# Side-chain changes in a minibinder directed at TagO

The target is the type VI secretion system-associated protein TagO, or possibly one domain of it.

Target sequence: MLIRSASGIIFSLLVSAGEVLADPVRDCPSITSNLERLACFDQAAGTPARVASQDWSVPEQDSPSVQSVMTNEAERAGDDLTFRLRIHDDGGPAHKRLVISAPAIAEGEPRPYLAISCVQNISRLQLISSRSIDARWVRIQLQGERGSTVPTAWQVMENGQVLDAGRGLPAIEQIKQIIGAKRIHVVSEHADLNGLSFDAQGLDPLIEEARRACRW

Starting minibinder, 66 residues: GMEEILELFAQFRAGQLTYEEFYERFQNFIENSDDLDDEEFEYVMDRNDDEADYYYENVYRRRNRQ

The site on TagO combines strand residues, including Trp137, Arg139 and Ala153, with a hydrophobic helical patch formed by Leu169, Pro170 and Ile172. Target loops add the positive charges of Arg136, Arg167 and Arg215. The binder meets this surface with its second and third helices and the loop between them. All structures and outcomes here are computed predictions, with no laboratory measurement behind them.

## Trial 1: E31I+Y56V

Binder Glu31 rests against target Trp137 and forms a salt bridge with Arg139, while binder Tyr56 touches target Ile172 and hydrogen-bonds to the Cys214 backbone. With both replaced, predicted binding is reduced. The pose shifts, with Ile31 still on target Trp137 and Val56 meeting target Leu169. The likely cost is the polar bonds, which neither aliphatic side chain can make.

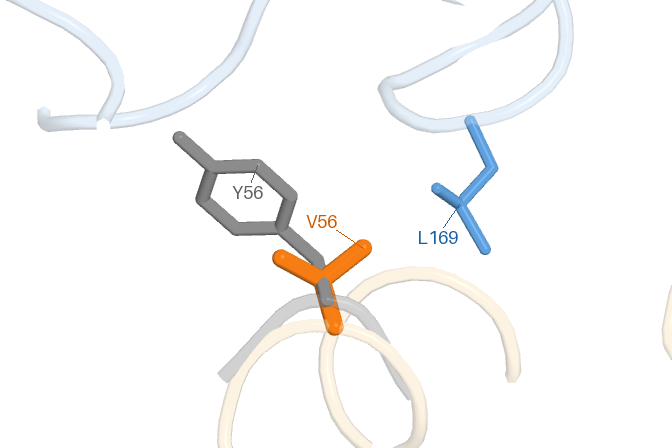
Y56V near target Leu169, with the old side chain gray, the new one orange and the target blue. Throughout, dashed lines are the polar contacts of just the one model drawn; a bond that most other predictions lack is treated as absent in the text.

## Trial 2: E31D+S33A+F41Y+D49Y

Alongside Glu31, this trial alters binder Ser33, which has a backbone hydrogen bond with target Arg136; Phe41, which lies against target Arg136 and Trp137; and Asp49, which touches target Arg167. By the model, the variant is far less likely to bind. It cannot be placed reliably, so the contacts offer no explanation.

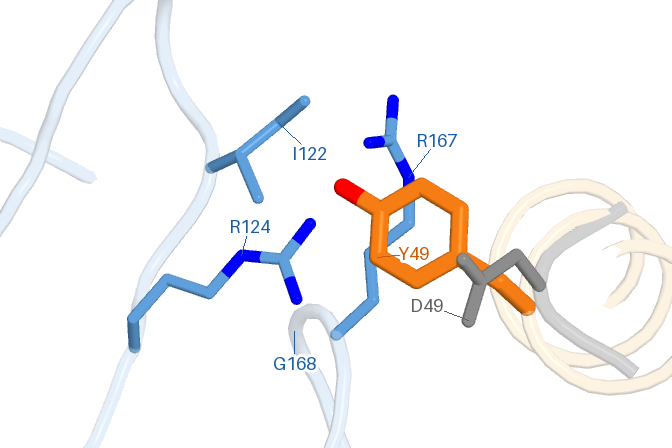
D49Y overlaid on the earlier pose, with target Ile122, Arg124, Arg167 and Gly168.

## Trial 3: I30V+D49S

Binder Ile30 meets target Trp137 through packing and a backbone hydrogen bond, and Asp49 lies against target Arg167. Predicted binding is essentially unchanged, so the starting design remains the running best. Val30 touches target Trp137 and Ala153. Ser49 stays on target Arg167, which gains a salt bridge with binder Asp50, perhaps offsetting the removed charge.

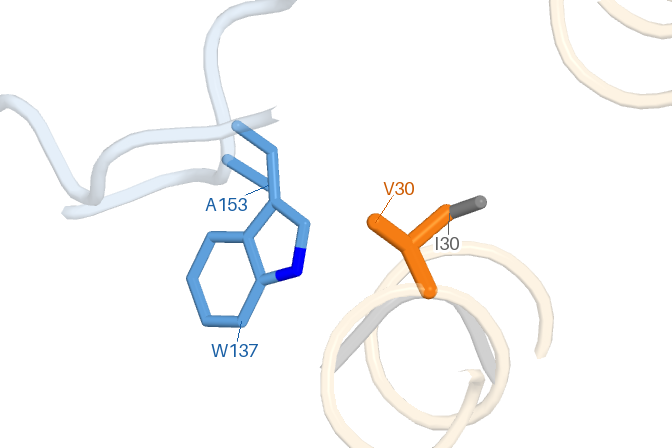
I30V beside target Trp137 and Ala153.

## Trial 4: Q27M+S33Y+M45T+R61A

Binder Gln27 lies on target Thr152 and Ala153, hydrogen-bonding to the latter's backbone. Binder Ser33, Met45 and Arg61 contact target Arg136, Gln155 and Arg215, respectively. Predicted binding is greatly reduced, and no dependable pose emerges. Methionine's lack of glutamine's hydrogen-bonding amide may contribute, but the four effects cannot be separated.

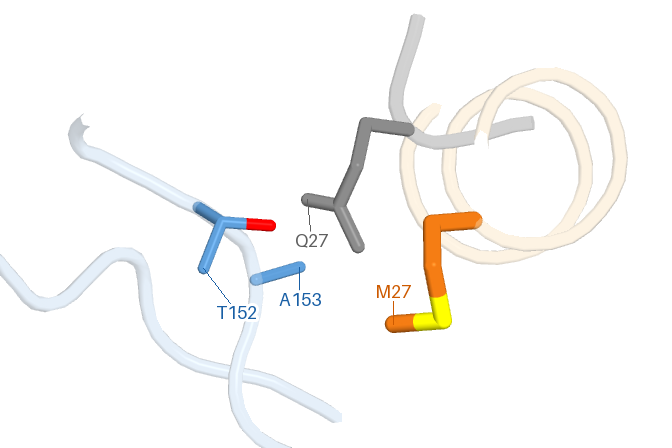
Q27M beside target Thr152 and Ala153.

## Trial 5: D38N+A52I

In the binder's third helix, Asp38 forms a salt bridge with target Arg136, and Ala52 only grazes target Arg167. The variant is predicted to bind far more tightly and becomes the running best. In a shifted pose, Asn38 hydrogen-bonds to target Arg136 and Ile52 reaches target Pro170. The larger hydrophobic side chain plausibly covers a proline ring that alanine leaves exposed, although neither change is tested alone.

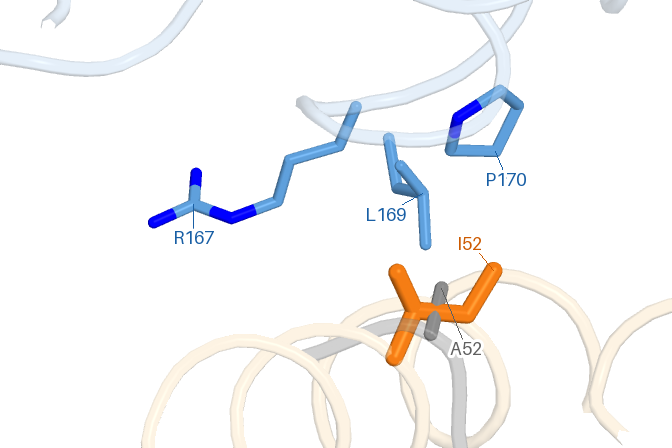
A52I with target Arg167, Leu169 and Pro170.

## Trial 6: D37T+E39A

Binder loop residue Asp37 has a backbone hydrogen bond with target Arg136, while Glu39 touches target Leu35 near the like charge of target Glu36. Predicted binding stays about level, and neither change is kept. Thr37 preserves the bond, which needs no particular side chain. Ala39 makes no lasting contact, suggesting a peripheral position.

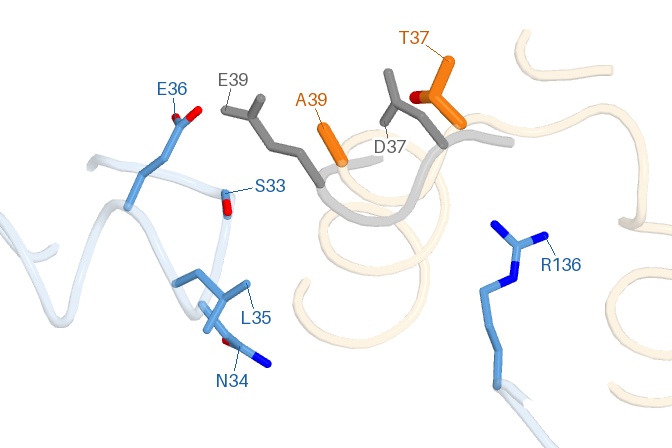
D37T+E39A with target Leu35, Glu36 and Arg136.

## Trial 7: Y23M+D49S

Tyr23, in the binder's second helix, sits against target Pro170, and Asp49 against target Arg167. This variant is predicted to bind far more weakly. Its placement is uncertain. Aromatic rings pack well on proline, so losing one may matter, but D49S could also be responsible.

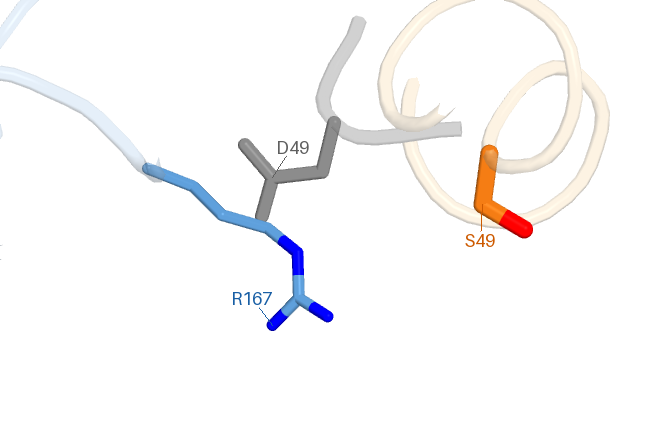
D49S overlaid on the earlier pose, with target Arg167.

## Trial 8: I30V+D49S

The pair from trial 3 returns, again trimming the binder's side chains at target Trp137 and Arg167, now in a design carrying D38N+A52I. Predicted binding is sharply reduced, with no trustworthy pose. The same changes can thus fare differently in different backgrounds. D49S, shared with trial 7, is a possible cause.

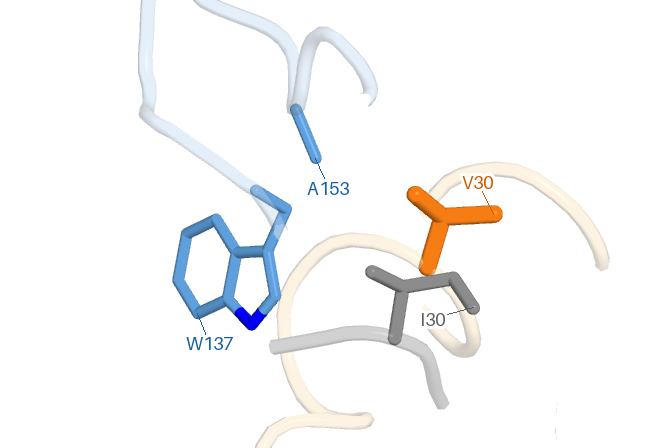
I30V overlaid on the earlier pose, with target Trp137 and Ala153.

## Trial 9: I30V+D37T+N48G+D49S

The same pair is joined by changes at binder Asp37, whose backbone bonds to target Arg136, and Asn48, which has no persistent target contact. Predicted binding is improved, and all four changes enter the running best. Val30, Thr37 and Ser49 retain their predecessors' contacts, and Gly48 has no steady partner. As the pose shifts, binder Asp50 gains a salt bridge with target Arg167.

Only D37T+N48G separates this variant from that of trial 8. Glycine might let the third helix settle differently, but the local contacts do not explain the reversal.

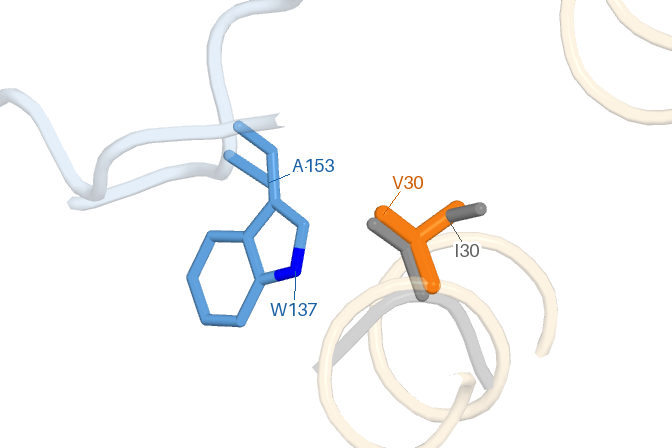
I30V with target Trp137 and Ala153.

## Trial 10: Y23M+D46E

Binder Tyr23 rests on target Pro170, while Asp46 scarcely reaches target Arg167. The variant is about as likely to bind, by the model, and is not kept. Met23 largely withdraws from the proline, and the longer Glu46 forms a salt bridge with the arginine. Gain and loss may cancel, or both may be small.

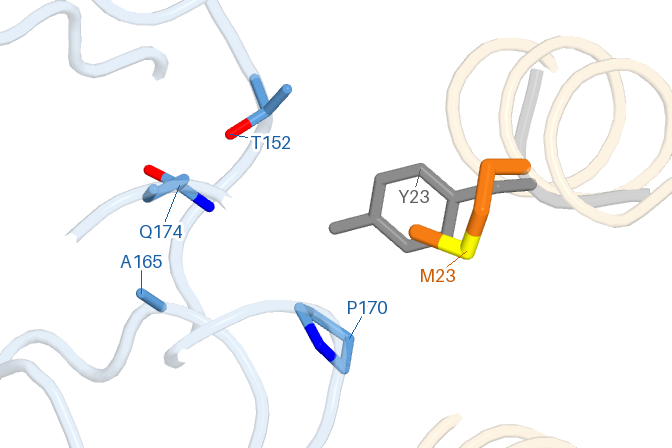
Y23M with target Thr152, Ala165, Pro170 and Gln174.

## Trial 11: N28R+T37S+N38D+R63E

Binder Thr37 and Asn38 both hydrogen-bond to target Arg136, whereas Asn28 and Arg63 lack stable target contacts. Predicted binding is effectively unchanged, and the running best stands. Ser37 keeps the backbone bond, Asp38 restores the salt bridge, and Arg28 and Glu63 stay off the interface. Target Arg136 appears to accept either an amide or a carboxylate.

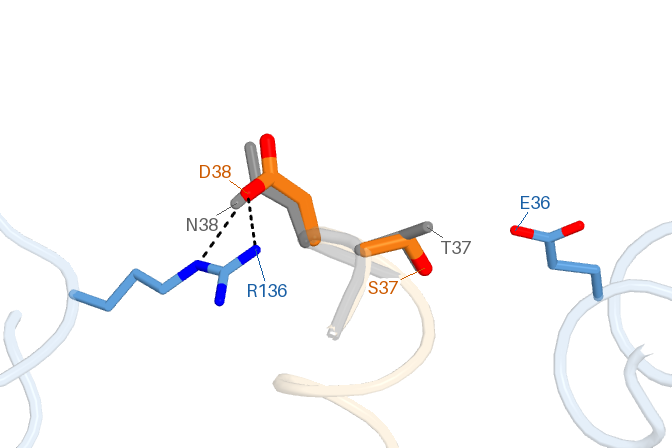
T37S+N38D with target Glu36 and Arg136.

## Trial 12: F41L+S49D+I52L+R61E

Along the binder's third helix, Phe41 contacts target Arg136 and Trp137, Ser49 target Arg167, and Ile52 target Pro170, while Arg61 sits near the like charge of target Arg215. Much weaker binding is predicted. Leu41 loses the tryptophan contact, Asp49 and Leu52 keep their partners, and Glu61 only brushes target Arg215. Binder Asp50 also loses its salt bridge. That loss and the missing aromatic ring are plausible causes, though neither is isolated.

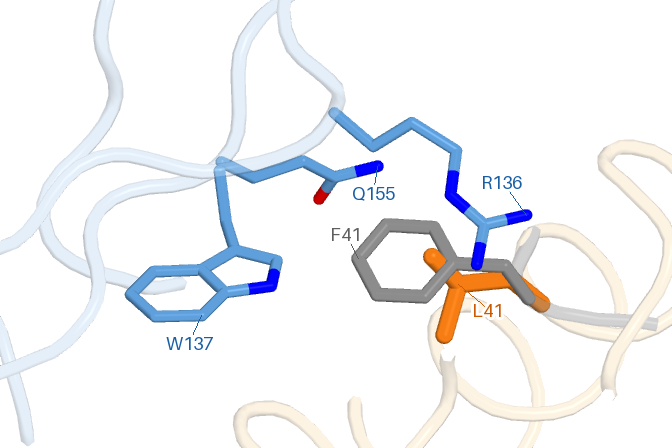
F41L with target Arg136, Trp137 and Gln155.

## Trial 13: E31R+Y55E

Binder Glu31 touches target Trp137 and pairs with Arg139, and binder Tyr55 covers target Leu169. The model finds this variant far less likely to bind and settles on no clear pose. Either change could be at fault, since one would bring positive charges together and the other would set a carboxylate against a hydrophobic surface.

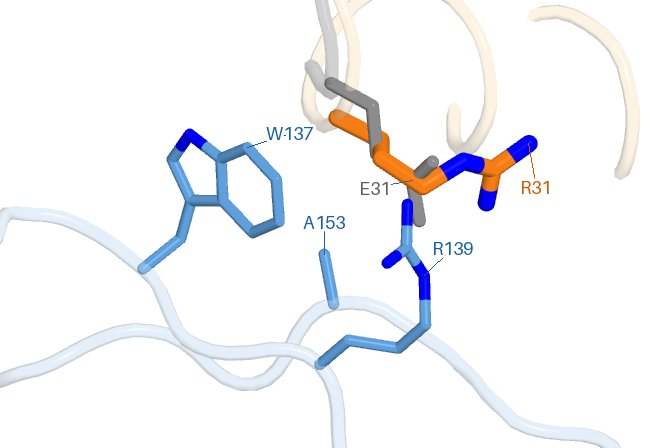
E31R overlaid on the earlier pose, with target Trp137, Arg139 and Ala153.

## Trial 14: V30I+N38D

Binder Val30, on target Trp137, and Asn38, bonded to target Arg136, revert to their starting identities. Predicted binding holds roughly steady, so the running best is retained. Ile30 adds a contact with target Ala153, and Asp38 regains its salt bridge. Together with trial 11, this indirectly suggests that A52I matters more than D38N in trial 5.

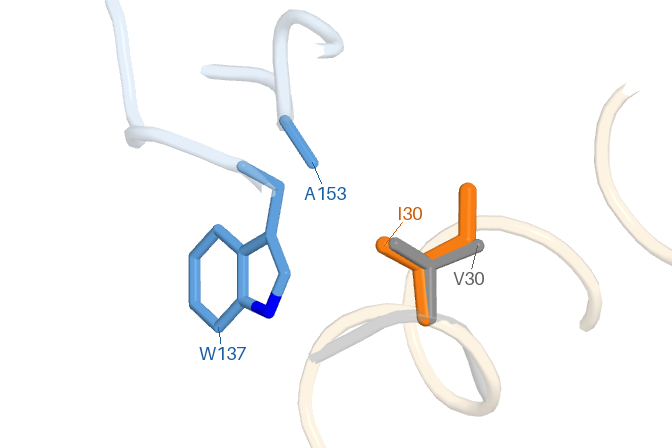
V30I beside target Trp137 and Ala153.

## Trial 15: F41P+D53P

Binder Phe41 lies against target Arg136 and Trp137, and Asp53 forms a salt bridge with target Arg167. Predicted binding is greatly reduced, and no reliable complex results. Proline lacks the backbone amide hydrogen that helices use, so these changes probably distort the third helix as well as removing a ring and a charge.

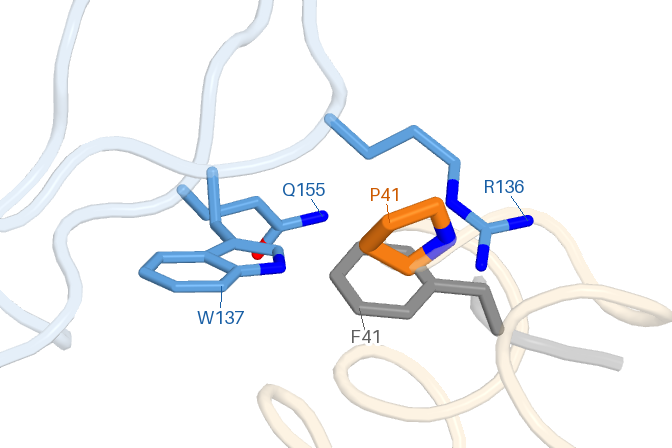
F41P overlaid on the earlier pose, with target Arg136, Trp137 and Gln155.

## The best design and what the predictions favor

The overall best comes from trial 9 and carries I30V+D37T+D38N+N48G+D49S+A52I. Its interface is modelled with confidence, and it is predicted to bind far more tightly than the starting design.

Final sequence: GMEEILELFAQFRAGQLTYEEFYERFQNFVENSDDLTNEEFEYVMDRGSDEIDYYYENVYRRRNRQ

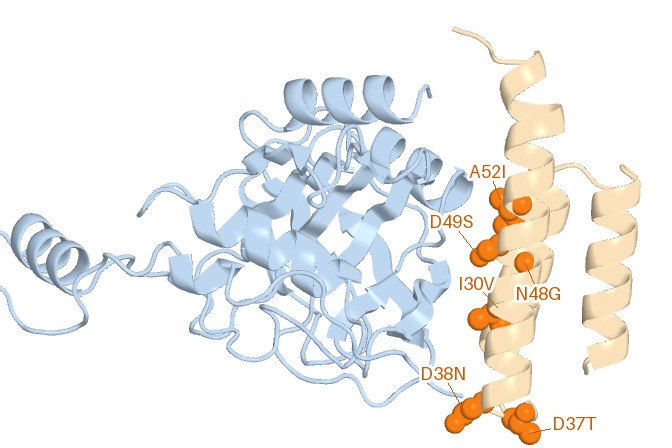
The final complex, with the target pale blue, the binder pale orange and side chains that differ from the start as orange spheres.

The predictions favor hydrophobic cover for target Leu169, Pro170 and Ile172, supplied by binder Ile52 and tyrosines 19, 23, 55, 56 and 60. Around target Trp137, they favor valine or isoleucine at binder position 30, phenylalanine at 41, and a glutamate at 31 that also reaches target Arg139. Target Arg136 is held by the binder's loop backbone and either asparagine or aspartate at 38, while target Arg167 pairs with binder Asp50 and Asp53.

Combinations that put proline in the binder's third helix, positive charge at 31 or negative charge at 55 are disfavored, as are those replacing Gln27, Phe41 or Tyr56. Serine at 49 appears in both favored and disfavored designs. Because every trial combines changes, these preferences are inferences that may not transfer to another background.